Designing a nanobody against a phage head-tail adapter protein

The surface to be covered is one face of a helix in a phage head-tail adapter protein, together with a nearby loop and short strand. The binder is a nanobody (VHH) with three variable loops, CDR1 to CDR3. Every structure and binding outcome here is predicted, not measured.

Target: MMSREVLTERLLEAEIALHKLLTGRSTVSLSHGDSAGNNRSYQYSQASIEQLRTYIIELKSQLGLSTGRRRPVGVRL

Starting binder: QVQLAESGGGLVQAGGSLRLSCAASGRTDSLDMMGWFRQAPGKERDFVAGISWPFDKDYYADSVKGRFTITRDNYKNTLYLQMDSLKPEDTAVYYCKGYWLGDATGRLQSVWGQGTLVTVSS

Co-folded model of the target and the binder:
């Protein structure tokens, strides 16, 4: 599995890529590492921007980070 | 080409404070984000704090939240890390990292600084 340092770095890179697509760049490329140590290059575009958003959510989930400003309703501890 | 230079490391007692600086030079207008990482002896390099000006957000590792503050001076192209309430566990070489998107390739590029040593004695 990727370390927390690598996961955090992937999240930061993915957010930059999302910003560039949102501000008019046609494509961005990211490297995705897998648990077997393989790196794969993946290209995102306006047509696949939702896949990039999904990737960001997954990275945040793996890091234990909240993906929104609101806490789940009815849960207190 | 972007070059990063860290400074401000040193020896400090537990409970003390240090302020790290990372000066960016060269083609700094292409930078999209900067952050701090650290590597303790025998450990992997860990994220400490980052700042993303596209989203106007800063991020902190859980172990430093409430004690460290990342800031950027846009006019000086300098990233700062204010470290308060330092603990022996914060002992590490601290690295600055800058990120930008390659114009022709569409690939994210990055560069590391040389690192600055912070030693926190008990």
């Amino acid at each position: 599995m990727m370390s927390r340092e690598v996961l955090t770095e992937r999240l930061l890179e993915a957010e930059i890529a999302l910003h560039k697509l949102l501000t008019g760049r046609s494509t961005v490329s990211l490297s995705h590492g897998d648990s077997a140590g393989n790196n794969r290059s993946y290209q995102y575009s306006q047509a696949s921007i939702e896949q990039l958003r999904t990737y960001i959510i997954e990275l945040k989930s793996q890091l234990g980070l909240s993906t929104g400003r609101r806490r789940p309703v009815g849960v207190r501890l | 080409q972007v070059q990063l230079a860290e400074s401000g490391g040193g020896l400090v007692q537990a409970g003390g404070s240090l302020r790290l600086s990372c000066a960016a030079s060269g083609r700094t207008d292409s930078l999209d984000m900067m952050g701090w990482f650290r590597q303790a002896p025998g450990k992997e390099r860990d994220f400490v704090a980052g700042i993303s000006w596209p989203f106007d957000k800063d991020y902190y590792a859980d172990s430093v939240k409430g004690r460290f503050t990342i800031t950027r001076d846009n006019y000086k192209n300098t990233l700062y890390l204010q470290m308060d309430s330092l603990k022996p566990e914060d002992t590490a070489v601290y690295y600055c990292k800058g990120y930008w998107l390659g114009d022709a390739t569409g690939r994210l590029q990055s560069v590391w600084g040389q690192g600055t040593l912070v030693t926190v004695s008990s």

Numbering is sequential along each chain, without an antibody scheme. The target helix mixes greasy residues (L11, L12, I16) with charged ones (E9, E13, E15, K20); R25 lies in the loop and T27 to L30 form the strand. Each step mutates the baseline, the best binder so far, and is compared with it. The starting binder has no reliably modelled position on the target.

Step 1. Problem: What is the expected affinity change for M33->Y + P54->L + R107->T? Solution: A decrease. The mutations put a ring in CDR1, free the CDR2 backbone from a proline and remove a positive charge from CDR3. Neither binder is placed reliably, so contacts cannot explain the result. The starting sequence remains the baseline.

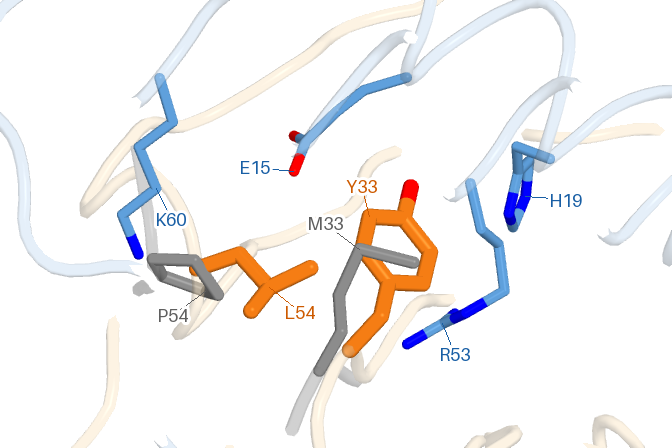
P54->L and M33->Y near target E15, H19, R53 and K60, with the old binder laid onto the new pose; old side chains are gray, new ones orange and target residues blue. These views use one predicted model apiece and draw its polar contacts as dashes; the text goes by what most predictions agree on, which may be fewer bonds.

Step 2. Problem: Is predicted binding lower or higher after Y59->F + Y99->F + T105->N? Solution: Lower. Tyrosines in CDR2 and CDR3 lose their hydroxyls, and a CDR3 threonine becomes an amide. There is still no dependable complex from which to read a cause, and the mutations are dropped.

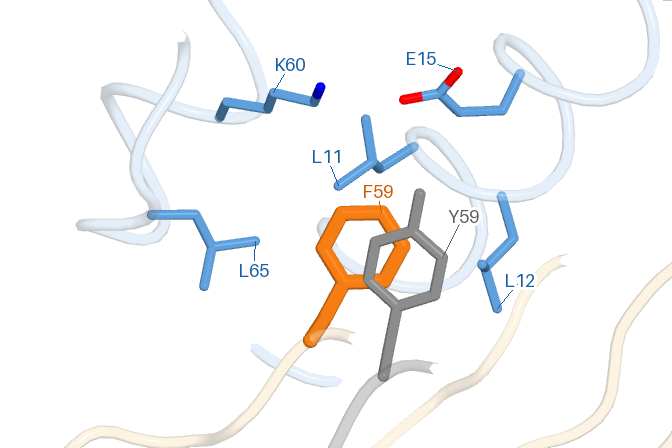
Y59->F with target L11, L12, E15, K60 and L65.

Step 3. Problem: Is the binder predicted to bind better with M33->Y + F55->N + K97->H? Solution: No, worse. CDR1 gains a ring, CDR2 loses one and CDR3 gives up a lysine's charge. The placement stays uncertain, leaving the decline unexplained and the baseline unchanged.

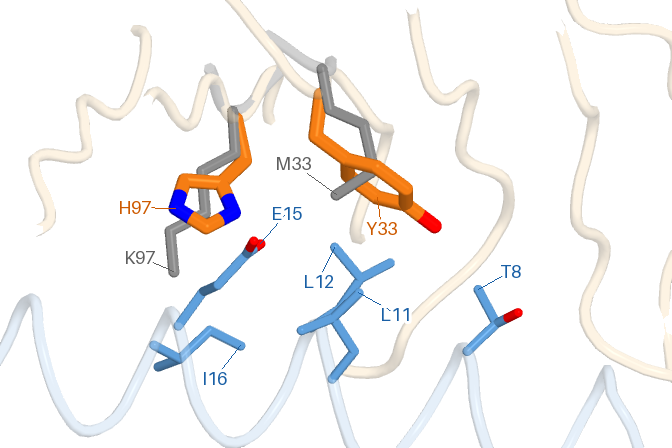
M33->Y and K97->H near target T8, L11, L12, E15 and I16, with the old binder laid onto the new pose.

Step 4. Problem: What affinity change is expected for M33->T + Y99->W + L108->I? Solution: An increase. A definite complex now appears. In CDR1, T33 rests against target I16. In CDR3, W99 covers target L12, E13 and I16, while I108 meets target E13, I16 and L30. Burying this greasy patch plausibly helps, though no mutation can be credited alone. All three enter the baseline.

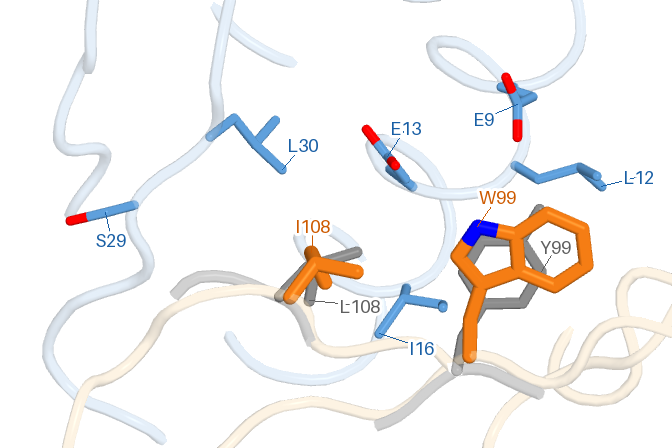
L108->I and Y99->W with target E9, L12, E13, I16, S29 and L30.

Step 5. Problem: Does modelled binding fall or rise after P54->V + F55->R + Y59->T? Solution: It falls. V54 touches target H19 as the proline did. R55 forms a salt bridge with target E15, but loses the phenylalanine's contact with target L18 and H19 and approaches the like-charged target K60. T59 keeps only target L65, giving up the tyrosine's packing on L11, L12 and E15 and its hydrogen bond to E15. The new ion pair seems poor compensation for the lost CDR2 rings. The baseline stands.

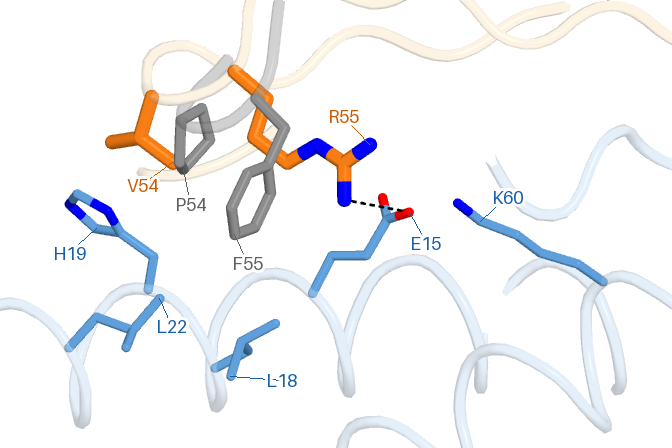
F55->R and P54->V with target E15, L18, H19, L22 and K60.

Step 6. Problem: Should the binder bind better with F55->G + W99->E? Solution: No, the prediction is worse, and the complex is no longer well defined. Glycine removes the ring that lay on target E15, L18 and H19. Glutamate replaces the ring over target L12, E13 and I16, where it would face grease and negative charge. Either could be responsible, and neither is kept.

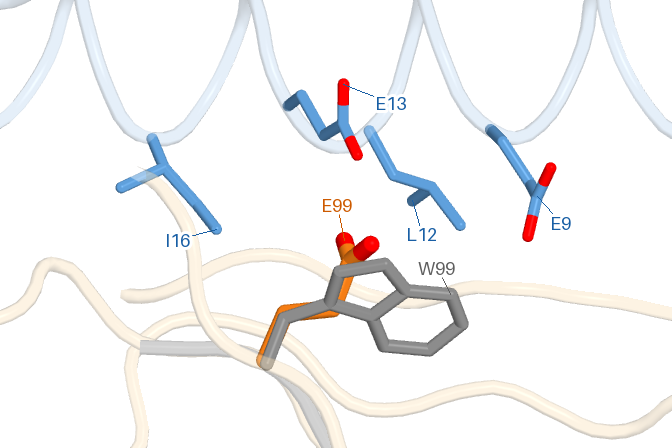
W99->E with target E9, L12, E13 and I16.

Step 7. Problem: What is the expected affinity change for T33->S + F55->H + G106->P? Solution: None to speak of. S33 still touches target I16. H55 hydrogen-bonds to the backbone of target E15 but leaves L18 and H19. In CDR3, P106 retains the glycine's backbone hydrogen bond with target S29 and adds contact with T27 and V28. Elsewhere, binder K65 nears the like-charged target R4. Gains and losses may cancel, and the baseline stays.

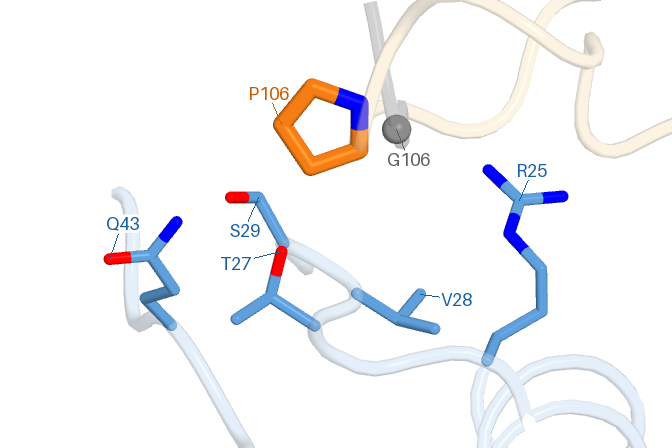
G106->P with target R25, T27, V28, S29 and Q43.

Step 8. Problem: Is predicted binding lower or higher after P54->E + I108->Y? Solution: Much lower, with no trustworthy placement left. P54 lay against target H19, and I108 sat among target E13, I16 and L30. A charge at the first site or a bulky ring at the second may be disruptive, but this step cannot separate them. Both are discarded.

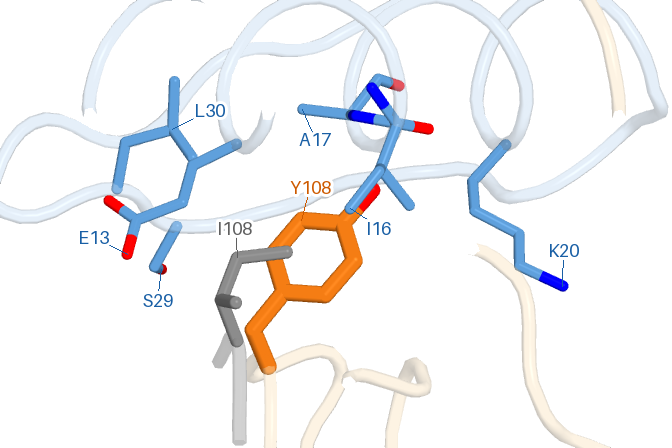
I108->Y with target E13, I16, A17, K20, S29 and L30.

Step 9. Problem: Is the binder predicted to bind better with W99->Y? Solution: Yes, better. Tyrosine gives up the tryptophan's contact with target I16, keeps L12 and E13, and hydrogen-bonds to target E9. Binder F55 also reaches target L22. This lone mutation suggests that a ring tipped with a hydroxyl suits a spot where greasy surface borders a carboxylate. The original Y99 returns to the baseline.

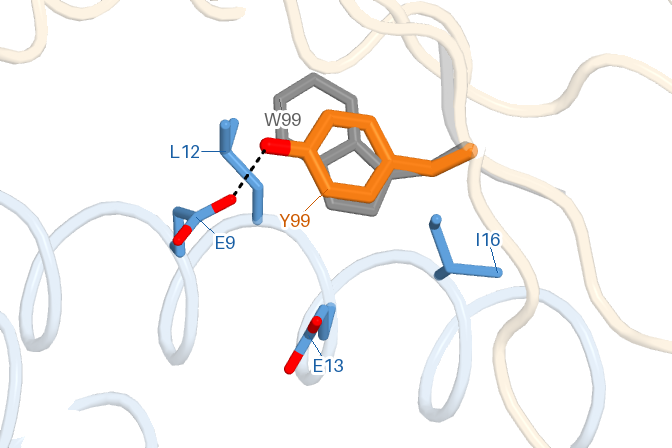
W99->Y with target E9, L12, E13 and I16.

Step 10. Problem: What affinity change is expected for G106->N + I108->L? Solution: A decrease. N106 keeps the backbone link to target S29 and adds hydrogen bonds to R25 and T27. L108 preserves the isoleucine's packing and also bonds to the S29 backbone. Binder D103 trades a backbone hydrogen bond to target R25 for a salt bridge, and binder Y59 loses target L12. These mostly favorable-looking contacts do not explain the drop. The pair is not adopted.

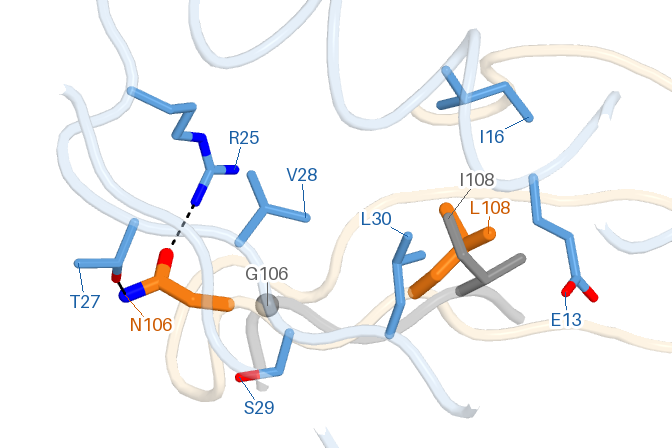
I108->L and G106->N with target E13, I16, R25, T27, V28, S29 and L30.

Step 11. Problem: Does modelled binding fall or rise after T33->G + L101->I + I108->L? Solution: It rises. G33 only grazes target I16, which binder I101 and Y99 now contact. I101, in CDR3, keeps target K20 and R25 but leaves V28. L108 releases target I16, keeps E13 and L30, and bonds to the S29 backbone. Removing the side chain at 33 may let CDR3 settle around target I16, although the credit cannot be divided. All three are carried forward.

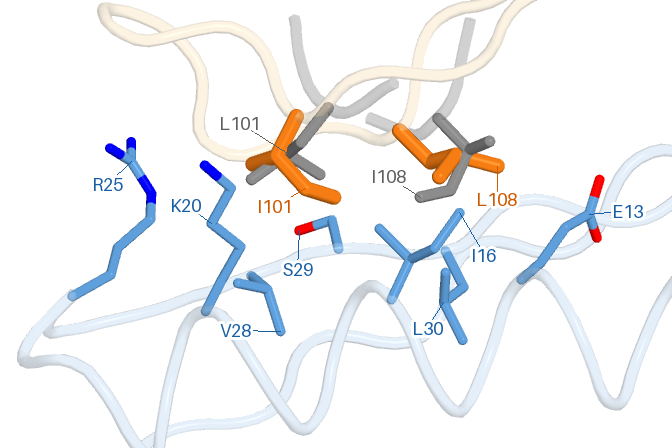
L101->I and I108->L with target E13, I16, K20, R25, V28, S29 and L30.

Step 12. Problem: Should the binder bind better with P54->A + Y59->R + L108->Y? Solution: No, the prediction is far worse. A54 still touches target H19. R59 turns a hydrogen bond with target E15 into a salt bridge, but loses T8 and L12 and sits close to the positive target K60. Y108 leaves target L30 and hydrogen-bonds to E9, while binder Y99 loses its own bond to E9. Charge repulsion and crowding in CDR3 are both plausible costs. The baseline holds.

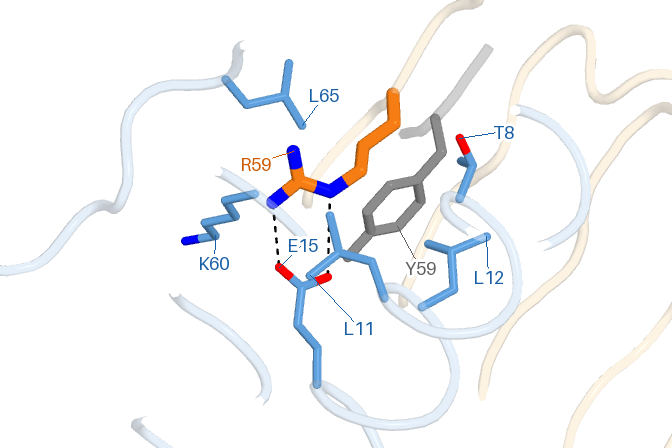
Y59->R with target T8, L11, L12, E15, K60 and L65.

Step 13. Problem: What is the expected affinity change for Y99->W + L108->I? Solution: A large decrease. W99 covers the same target residues as tyrosine but hydrogen-bonds to E13 instead of E9. I108 keeps the leucine's contacts and adds target I16, while binder R107 slips off target S29. Losing the E9 bond is consistent with step 9, but these modest shifts hardly account for so large a fall. Y99 and L108 stay.

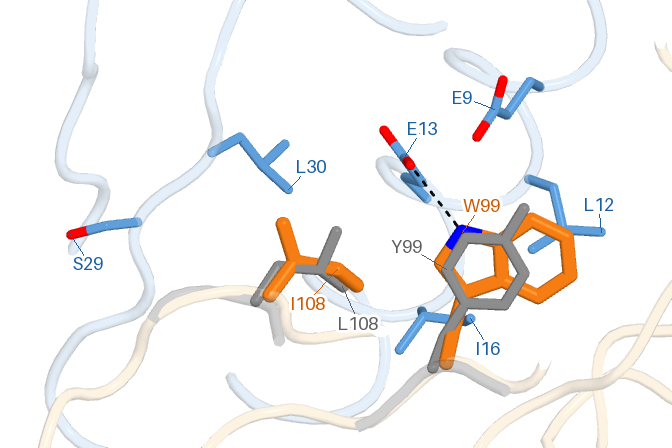
Y99->W and L108->I with target E9, L12, E13, I16, S29 and L30.

Step 14. Problem: Is predicted binding lower or higher after S52->E + G106->N? Solution: Higher. In CDR2, E52 lies against target L12 and I16, which serine scarcely reached, presumably using its carbon stem. N106 adds hydrogen bonds to target R25 and T27 while keeping the S29 backbone link. Binder D103 gains a salt bridge with target R25, though binder Y59 loses its hydrogen bond to target E15. N106 made the same bonds in the decline at step 10, so its value may depend on its companions. Both mutations join the baseline.

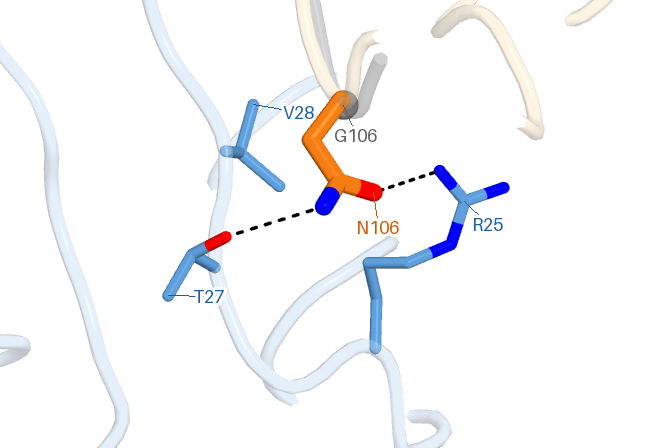
G106->N with target R25, T27 and V28.

Step 15. Problem: Is the binder predicted to bind better with G33->V + Y99->R? Solution: No, far worse, and its placement becomes uncertain. Valine adds branched bulk where glycine just brushed target I16. Arginine might seem a match for target E9 and E13, but it removes the ring that bonded to E9 and covered L12 and I16. Either may spoil the fit, so the baseline is retained.

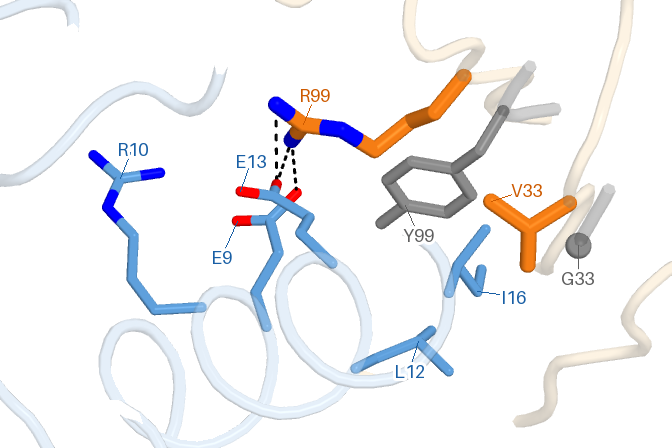
Y99->R and G33->V with target E9, R10, L12, E13 and I16.

Step 16. Problem: What affinity change is expected for D32->V? Solution: A decrease. In CDR1, valine touches target I16 and K20 as aspartate did, but cannot form the salt bridge with K20. Binder I101 also shifts off target I16 and onto R25. As the only mutation, it suggests that charge pairing matters more here than added grease. D32 is kept.

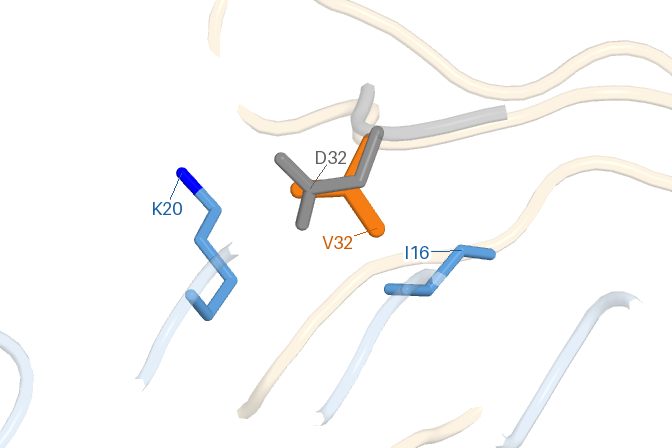
D32->V with target I16 and K20.

Step 17. Problem: Does modelled binding fall or rise after G33->A + I101->L + G102->N? Solution: It falls. A33 makes fuller contact with target I16, but binder E52 and L101 both lose it, with L101 moving toward target R25 and V28. N102 has no lasting contact, whereas the glycine's backbone hydrogen-bonded to target R25. Glycine may permit a CDR3 shape that reaches R25, though that effect is not isolated. None is adopted.

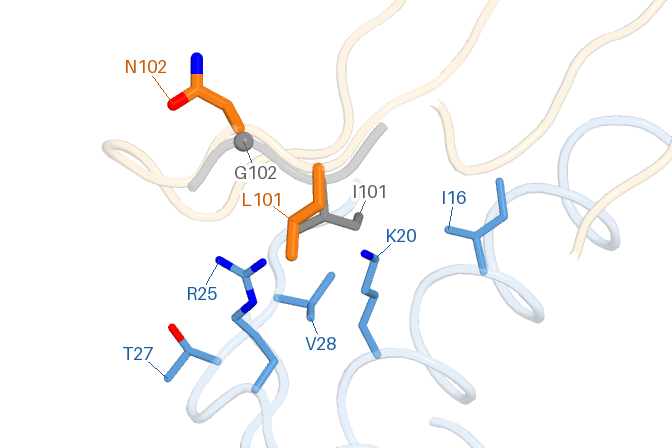
I101->L and G102->N with target I16, K20, R25, T27 and V28.

Step 18. Problem: Should the binder bind better with Y59->F + Y99->W + L108->I? Solution: No, the prediction is far worse. F59 keeps target L12 but loses L11. W99 retains only target L12, losing the E9 hydrogen bond and its packing on E9, E13 and I16. I108 retains only target E13, losing L30 and the S29 backbone bond. CDR3 appears to loosen, and step 13 shows that its mutations can do harm without F59. The baseline is unchanged.

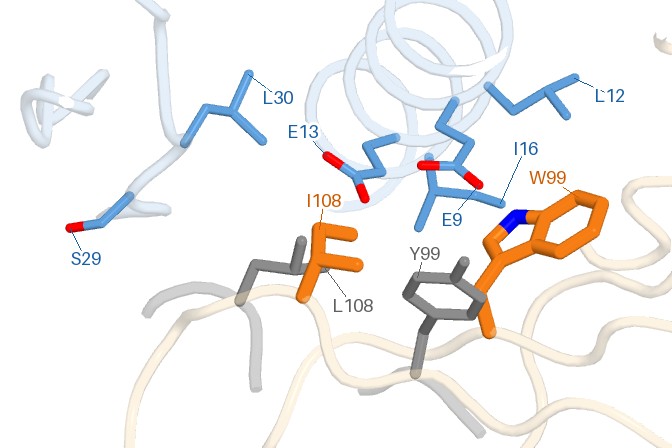
Y99->W and L108->I with target E9, L12, E13, I16, S29 and L30.

The best design is the baseline from step 14, which differs from the start by M33->G + S52->E + L101->I + G106->N. It has a confidently modelled interface and is predicted to bind far better than the starting nanobody.

Final binder: QVQLAESGGGLVQAGGSLRLSCAASGRTDSLDGMGWFRQAPGKERDFVAGIEWPFDKDYYADSVKGRFTITRDNYKNTLYLQMDSLKPEDTAVYYCKGYWIGDATNRLQSVWGQGTLVTVSS

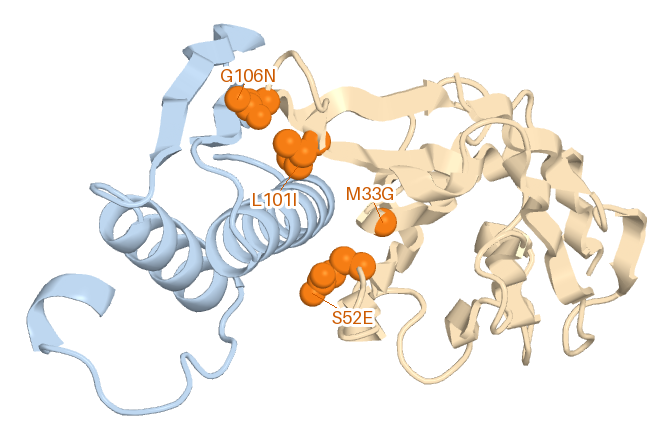
The whole final complex, with the target pale blue, the binder pale orange and the side chains that differ from the start as orange spheres.

The predictions favor a binder that covers target L12 and I16 and pairs with the charges around them. The best-supported choices, each tested alone, are tyrosine at binder 99, spanning that patch and bonding to target E9, and aspartate at binder 32, facing target K20. Evidence from combined mutations favors glycine at 33, with I101 and the stem of E52 against target I16, and the rings of Y59 and F55 on target L11, L12 and H19.

Along the target's loop and strand, the favored CDR3 offers G102, D103 and N106 to R25, backbone bonds from N106 and L108 to S29, and a leucine at 108 against L30. Binder K97, K57 and D62 add salt bridges to target E9, E15 and R4, while framework F37 and F47 lean on the helix near target E9.

The predictions disfavor tryptophan or a charged residue at binder 99, tyrosine at 108, large side chains at 33, loss of the acid at 32, and arginine at 55 or 59, where reaching target E15 also means approaching target K60. Most of these warnings come from combined mutations, so they are tendencies and not verdicts on single residues.